Tuning a minibinder against a DUF2188 protein from Eikenella

The target is a DUF2188 domain-containing protein from Eikenella, and the sequence used here may be one domain of it.

Target sequence: MKTIYLAQAFAFEVKKGKATKKLLNEQPIQYASADQAISRARRMAETKAGAIAIAQQYDEATGEAGDYEVLWQGGTLPQGLVED

The binder is a helical miniprotein of 80 residues.

Starting sequence: DLILFYLRKFFSKKEARTFLIIVIQAEGIVKRSDEAPELKEALDELKAAAKGGPTEKEFRRLMKNVKRAFFKFMEEQQNQ

Modelled complex:
């Protein structure tokens, strides 16, 4: 069982120089620690539509997903990503 | 979103949320990088199946492929 720490931002789509309400998923980035993922997500949320930091467990041998924990969230996030 | 619909249909509430977050992250990877061809193929297959109305067995298999490709890609990124 291994834990990875990720931060991911979400940006509003831009068409003809105007932002729409559609969210585009940016590439997630791994960090060595929970604190680094949280710090980065907070900074991304200052300029992006939203961001989230996650600790994700997985079984390295099988590739099965374990539990995840939302370490931090801010702004506008995709539907269903967090509890109501 | 068709993937969220089938995740909620075939998995528990907690499982569906876990797998949705993996799909959202996988989408960010394949849209922004050419470095994950296996993950892109797995994700494309899952999306195609969702459009066609998959069986639970089929959807579970395809979701497993996405999870495996996702964590494989993450391990490879750590080793670079």

The site spans several target strands and their neighboring loops. It mixes hydrophobic and aromatic residues, such as Ile4, Leu6, Ile54, Tyr68 and Leu81, with polar and charged ones, such as Asn25, Gln30 and Asp67. The binder meets it with helices 2 and 4.

All structures and outcomes here are computer predictions, untested by experiment. Every mutation is in the binder, and each mutant is compared with the parent sequence, meaning the best design up to that point.

What happens with Ile29→Val/Met74→Val?

Result: Computed binding goes down. Val29 on helix 2 rests against target Pro28, as isoleucine does. On helix 4, Met74 reaches target Ile4, Leu6 and Gln30, with a backbone hydrogen bond to the last, whereas valine keeps only Ile4. That shorter reach is a plausible cause, though the mutations are not tested separately.

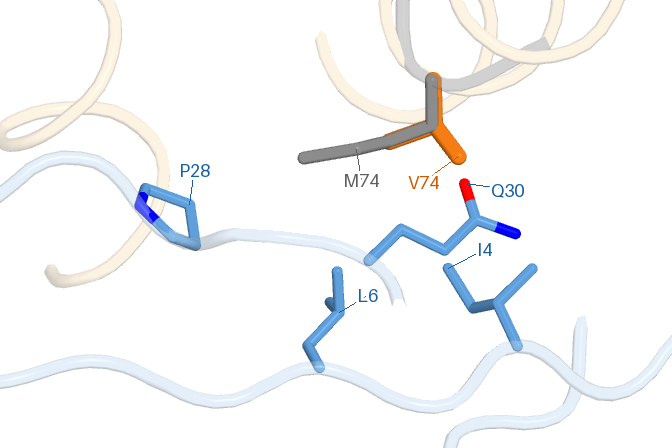
Met74→Val is shown near target Ile4, Leu6, Pro28 and Gln30, with the old side chain gray, the new one orange and target residues blue. In every panel, a dashed line is a polar contact in that particular model; the text follows the consensus of the predictions, so the two can differ.

How does Leu20→Lys/Glu27→Tyr/Glu75→Asp fare?

Result: Predicted binding is reduced. On helix 2, Lys20 adds a hydrogen bond to the backbone of target Gly80, but Tyr27 gives up the one to target Asn25. Asp75 on helix 4 keeps the salt bridge to target Lys2 and the hydrogen bond to target Tyr58, yet no longer lies against that tyrosine. Binder Arg17 also loses packing, so several losses could contribute.

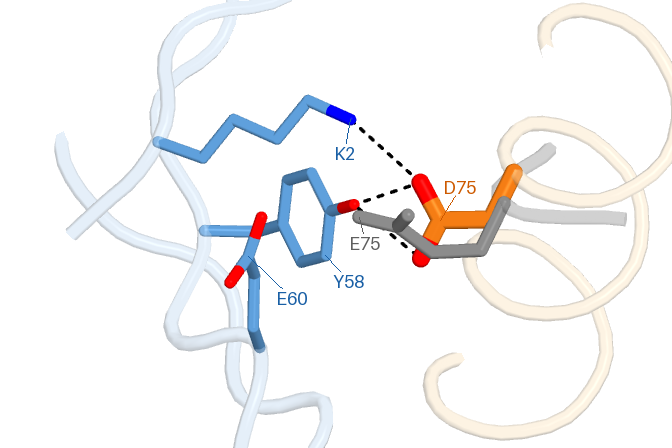
Glu75→Asp is shown with target Lys2, Tyr58 and Glu60.

What does Glu27→Ile do alone?

Result: It lowers computed binding. Isoleucine touches target Asn25, but its hydrocarbon side chain cannot replace glutamate's hydrogen bond. Since tyrosine also loses that bond, this position seems to need a well-placed polar partner for the target's amide.

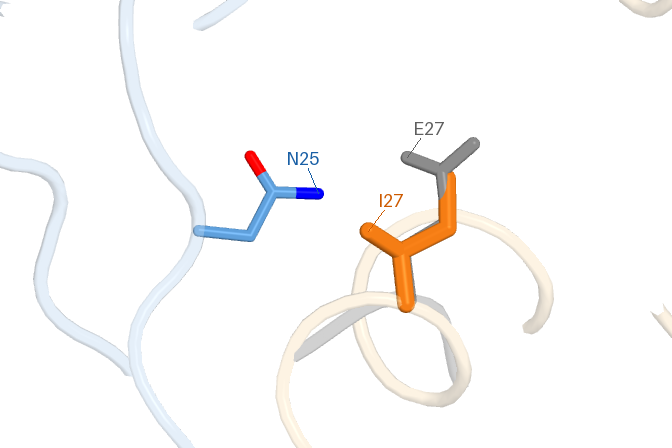
Glu27→Ile is shown beside target Asn25.

What follows from Arg17→Phe/Gln25→Val/Met74→Gln?

Result: Computed binding falls sharply. The mutant has no reliable bound structure, so only the old contacts offer clues. Arg17 on helix 2 lies along target Tyr68, Leu81 and Val82 and forms a salt bridge with target Glu83, which phenylalanine cannot do. The other mutations may disturb packing at target Pro28, Ile4 and Leu6.

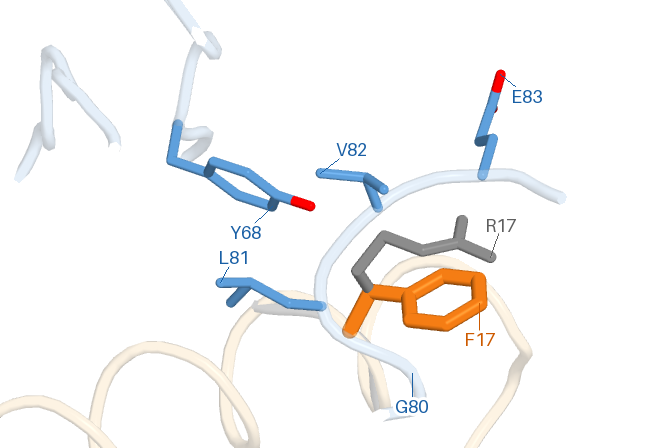
Arg17→Phe is laid onto the parent's pose, with target Tyr68, Gly80, Leu81, Val82 and Glu83.

How does the binder respond to Ile29→His/Phe70→Trp/Met74→Asn?

Result: Predicted binding is greatly reduced. His29 stays against target Pro28 and adds a hydrogen bond to target Gln27. Phe70 on helix 4 only grazes target Leu6, and tryptophan finds no lasting contact. Asn74 touches target Ile4 and hydrogen-bonds to target Gln30, but loses Leu6. The new polar contacts may be poor compensation for lost hydrophobic packing.

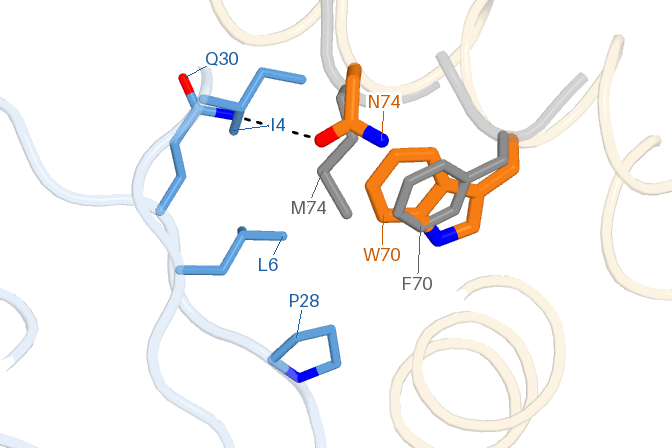
Met74→Asn and Phe70→Trp appear with target Ile4, Leu6, Pro28 and Gln30.

What is the effect of Leu20→Asn?

Result: Predicted binding is improved, and this mutant becomes the parent sequence. Leucine simply leans on target Gly80, while asparagine hydrogen-bonds to its backbone. Glycine leaves its backbone accessible, which probably suits a small amide. Lys20 makes a similar bond in the earlier mutant, where the accompanying mutations may mask any benefit.

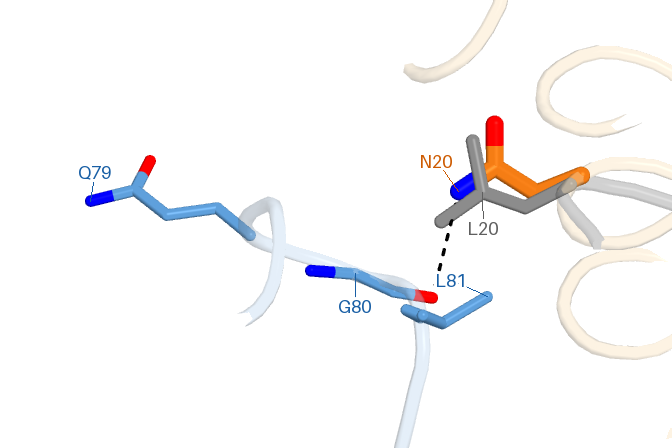
Leu20→Asn is shown with target Gln79, Gly80 and Leu81.

What comes of Gly28→Ser/Phe71→His/Glu75→Met?

Result: Computed binding drops steeply, and the binder cannot be placed with confidence. In the parent, Gly28 on helix 2 sits near target Gln8 and the stretch from Asn25 to Pro28, where a side chain may not fit. Phe71 on helix 4 nestles among target Ile4, Gln56, Tyr58 and Ala65, and histidine is smaller and more polar. Met75 cannot keep the salt bridge to target Lys2. Any of these could matter.

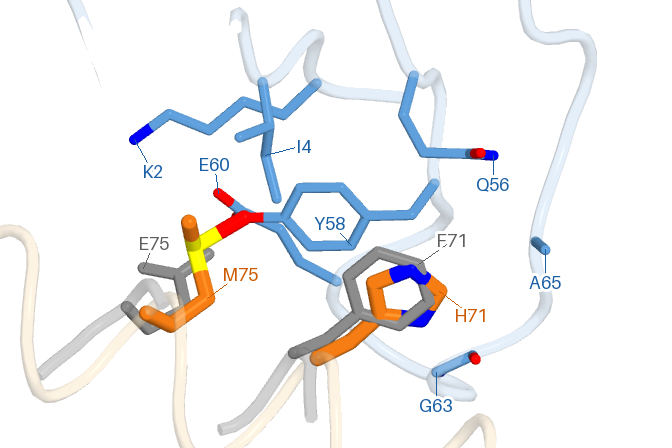
Phe71→His and Glu75→Met appear with target Lys2, Ile4, Gln56, Tyr58 and Ala65.

How does Ile24→Leu/Gln25→His compare?

Result: Predicted binding is much reduced. On helix 2, Leu24 keeps the backbone hydrogen bonds to target Gln8 and Asn25, but trades target Phe10 for Pro78. His25 retains glutamine's contacts and adds target Leu6, Ile54 and a hydrogen bond to Gln8. Losing Phe10 or burying a polar ring may be costly, but the contacts do not clearly explain so large a drop.

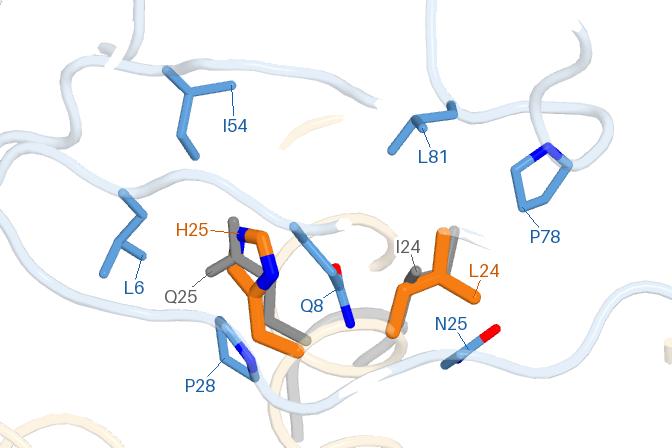
Ile24→Leu and Gln25→His appear with target Leu6, Gln8, Asn25, Pro28, Ile54, Pro78 and Leu81.

What about Ile24→Leu/Gln25→Asn/Arg32→Asn?

Result: Computed binding goes far down. Leu24 again loses target Phe10, and now also the backbone bond to target Gln8. The shorter Asn25 keeps target Pro28 but not Gln8, while Asn32 gains a hydrogen bond to the backbone of target Asn25. Leucine's branching may fit position 24 poorly, although both mutants carrying it also replace Gln25.

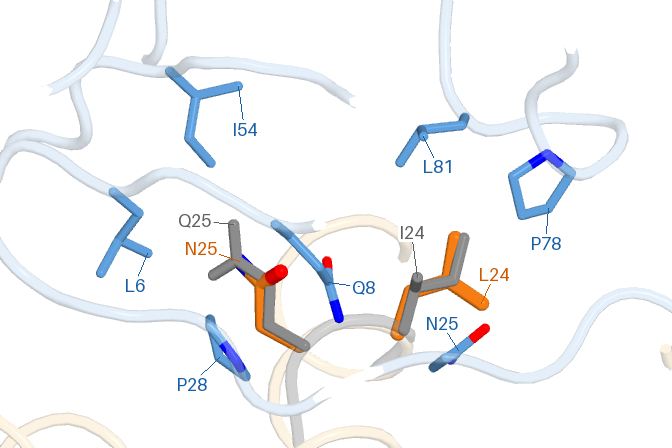
Ile24→Leu and Gln25→Asn appear with target Gln8, Asn25, Pro28 and Leu81.

What happens with Thr18→Ile/Ile21→Leu/Arg32→His?

Result: Computed binding goes up, and all three helix 2 mutations enter the parent sequence. Position 18 shifts from target Tyr68 to Gly66 and Asp67. Leu21 keeps target Tyr68 and Leu81 and also reaches Ile54 and Gln56. His32 preserves arginine's packing on target Glu26 and Gln27 while bonding to the backbone of Asn25. Binder Arg17 gains polar links to target Asp67 and Tyr68, though binder Asn20 loses its hydrogen bond. The helix may sit better overall, but no single mutation can take the credit.

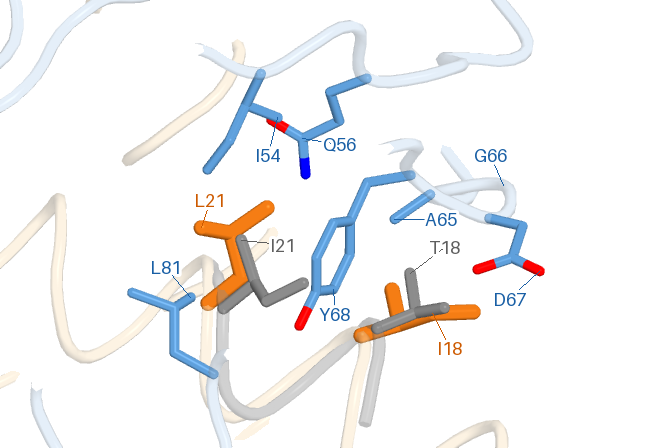
Ile21→Leu and Thr18→Ile appear with target Ile54, Gln56, Gly66, Asp67, Tyr68 and Leu81.

How does Lys14→Asn/Leu21→Trp fare?

Result: Predicted binding is strongly reduced. Trp21 keeps target Ile54, Tyr68 and Leu81 and extends to Gln8 and Ile52, but its bulk may displace helix 2, since binder Arg17, Ile18 and Glu27 each lose an interaction. On the same helix, Asn14 hardly reaches target Asp67 and removes a positive charge beside that acid.

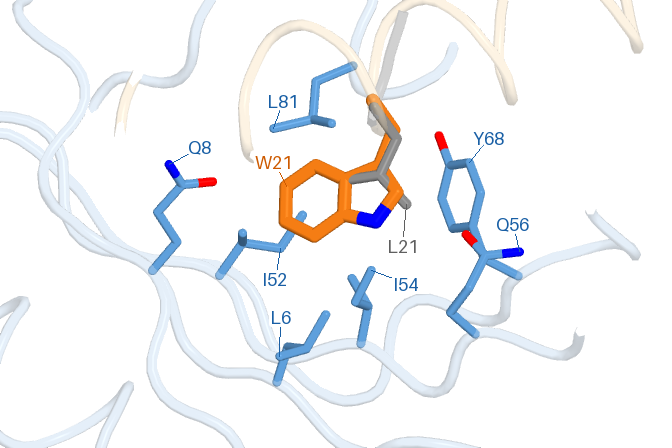
Leu21→Trp is shown with target Gln8, Ile52, Ile54, Gln56, Tyr68 and Leu81.

What does Glu27→Ala/Gly28→Tyr/Phe71→Tyr do?

Result: It greatly lowers computed binding, leaving no dependable model of the complex. Alanine cannot make the side-chain hydrogen bond to target Asn25. Tyr28 puts a large ring where glycine already skims the target, and Tyr71 brings a hydroxyl to the patch around target Ile4 and Tyr58. Crowding is a reasonable guess.

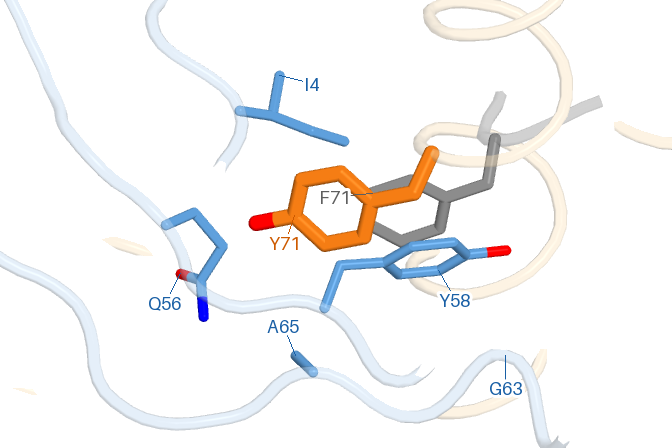
Phe71→Tyr is shown with target Ile4, Gln56, Tyr58, Gly63 and Ala65.

What is the effect of Arg17→Leu/Phe70→Val?

Result: Predicted binding is far weaker, and the binder's placement is uncertain. In the parent, Arg17 pairs with target Asp67 and hydrogen-bonds to the backbone of target Tyr68, and a leucine side chain can do neither. Phe70 only brushes target Gln56, which makes arginine the likelier loss, though the phenylalanine might support the binder's own fold.

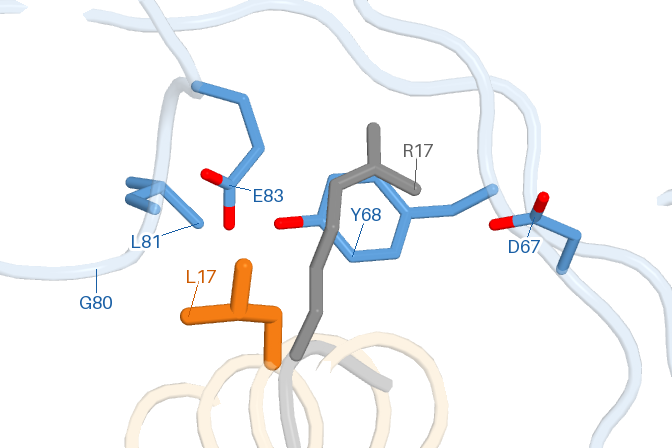
Arg17→Leu is laid onto the parent's pose, with target Asp67, Tyr68, Gly80, Leu81 and Glu83.

How does the binder respond to Ile24→Val/Lys67→Ala?

Result: Predicted binding is improved, and both mutations are carried forward. Valine, branched close to the backbone like isoleucine, retains target Phe10, Pro78 and Leu81 and the backbone bonds to target Gln8 and Asn25. Ala67 on helix 4 gives up a salt bridge to target Glu64. Elsewhere, binder Ile18, Asn20 and Arg68 gain contacts with target Tyr68, Gly80 and Gly63 respectively, while binder Arg17 loses its polar links to target Asp67 and Tyr68. Smaller side chains may let the helices settle more comfortably.

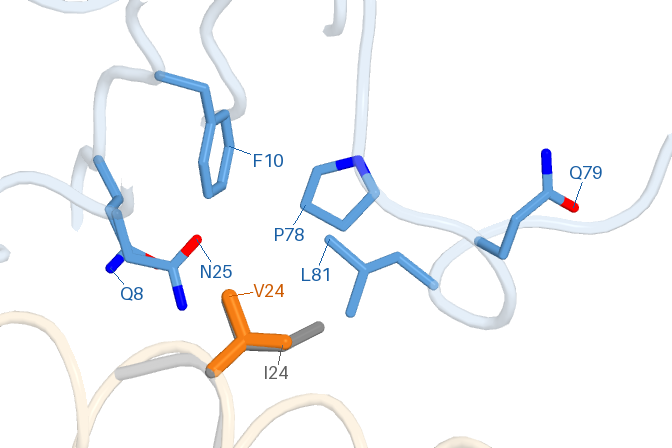
Ile24→Val is shown with target Gln8, Phe10, Asn25, Pro78, Gln79 and Leu81.

What follows from Glu38→Lys/Met74→Leu/Gln77→Glu?

Result: Predicted binding is essentially unchanged, so the parent sequence stays. Position 38 on helix 3 makes no persistent target contact with either charge. Leu74 loses target Ile4 but holds Leu6 and Gln30, and nearby Glu77 turns a faint contact with target Gln30 into a hydrogen bond. Leucine seems a passable substitute for methionine, unless a gain and a loss are cancelling.

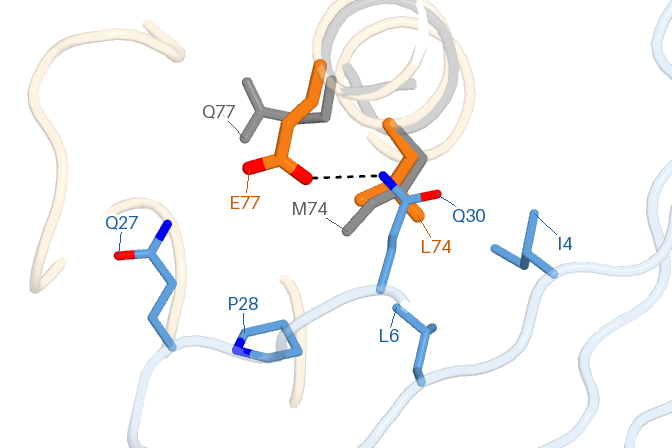
Met74→Leu and Gln77→Glu appear with target Ile4, Leu6, Gln27, Pro28 and Gln30.

How does Leu21→Val/Gly28→Ile compare?

Result: Computed binding goes down sharply, with no trustworthy bound arrangement. Valine may be too short to span target Ile54, Tyr68 and Leu81 as Leu21 does. Ile28 adds a branched side chain where the helix passes the target loop at Glu26 to Pro28, and could push the two apart.

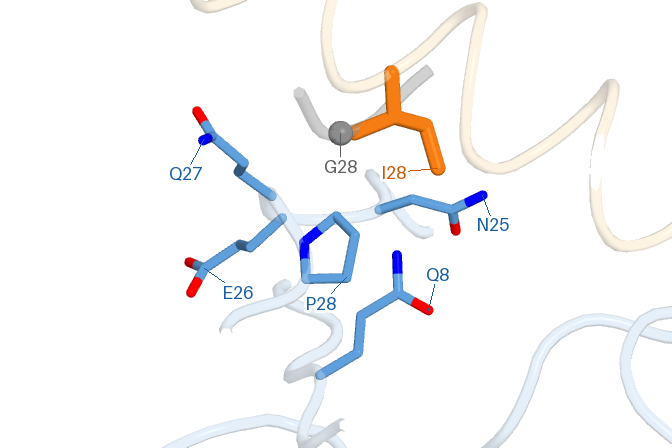
Gly28→Ile is shown with target Gln8, Asn25, Glu26, Gln27 and Pro28.

What comes of Asn20→Lys/Gly28→Lys/Met74→Gln?

Result: Predicted binding is heavily reduced, and no convincing complex emerges. The mutant replaces the asparagine that bonds to the backbone of target Gln79 and Gly80, and sets a polar amide against target Ile4 and Leu6. It also fills the space at binder position 28, a recurring suspect that is never changed alone.

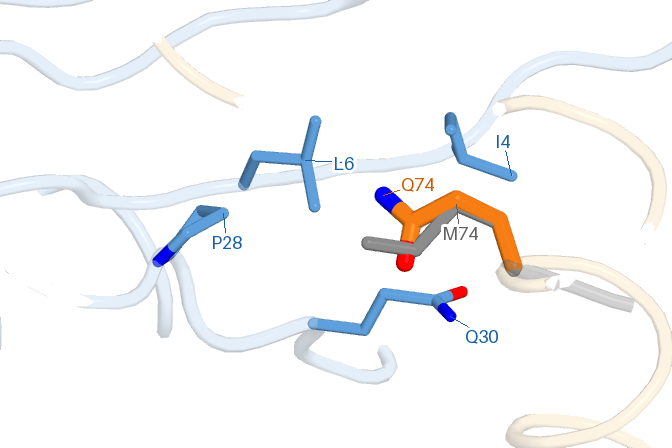
Met74→Gln is laid onto the parent's pose, with target Ile4, Leu6, Pro28 and Gln30.

The best design overall carries Thr18→Ile/Leu20→Asn/Ile21→Leu/Ile24→Val/Arg32→His/Lys67→Ala. Its predicted binding is far better than that of the starting sequence, and its interface is modelled with confidence.

Final sequence: DLILFYLRKFFSKKEARIFNLIVVQAEGIVKHSDEAPELKEALDELKAAAKGGPTEKEFRRLMKNVARAFFKFMEEQQNQ

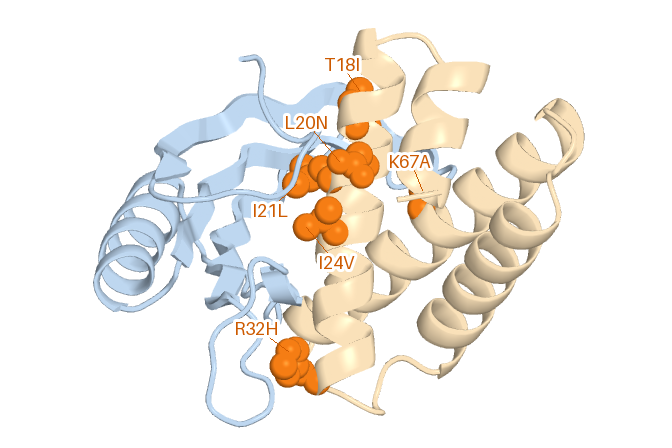
The final complex shows the target in pale blue and the binder in pale orange, with side chains that differ from the start as orange spheres.

For this target, the predictions favor moderately sized hydrophobic side chains along binder helix 2: Ile18 against target Tyr68, Leu21 among target Ile54, Tyr68 and Leu81, and Val24 against target Phe10, Pro78 and Leu81. On helix 4 they favor keeping Phe71 beside target Ile4 and Tyr58, and methionine or perhaps leucine at position 74 to reach target Leu6.

Around this core they favor polar partners: binder Asn20 for the target backbone at Gln79 and Gly80, binder Glu27 and His32 for target Asn25, and binder Lys14 and Arg17 for the target acids Asp67 and Glu83. Binder Gln25 and Glu75 are retained against target Pro28 and Tyr58, while the salt bridge from position 67 appears dispensable.

Only positions 20 and 27 are tested by single mutations, so the rest is inferred from combinations. With that caution, the predictions argue against replacing Gly28, making position 17 hydrophobic, putting tryptophan at 21 or leucine at 24, using a short or polar side chain at 74, and giving up the hydrogen bond at 27.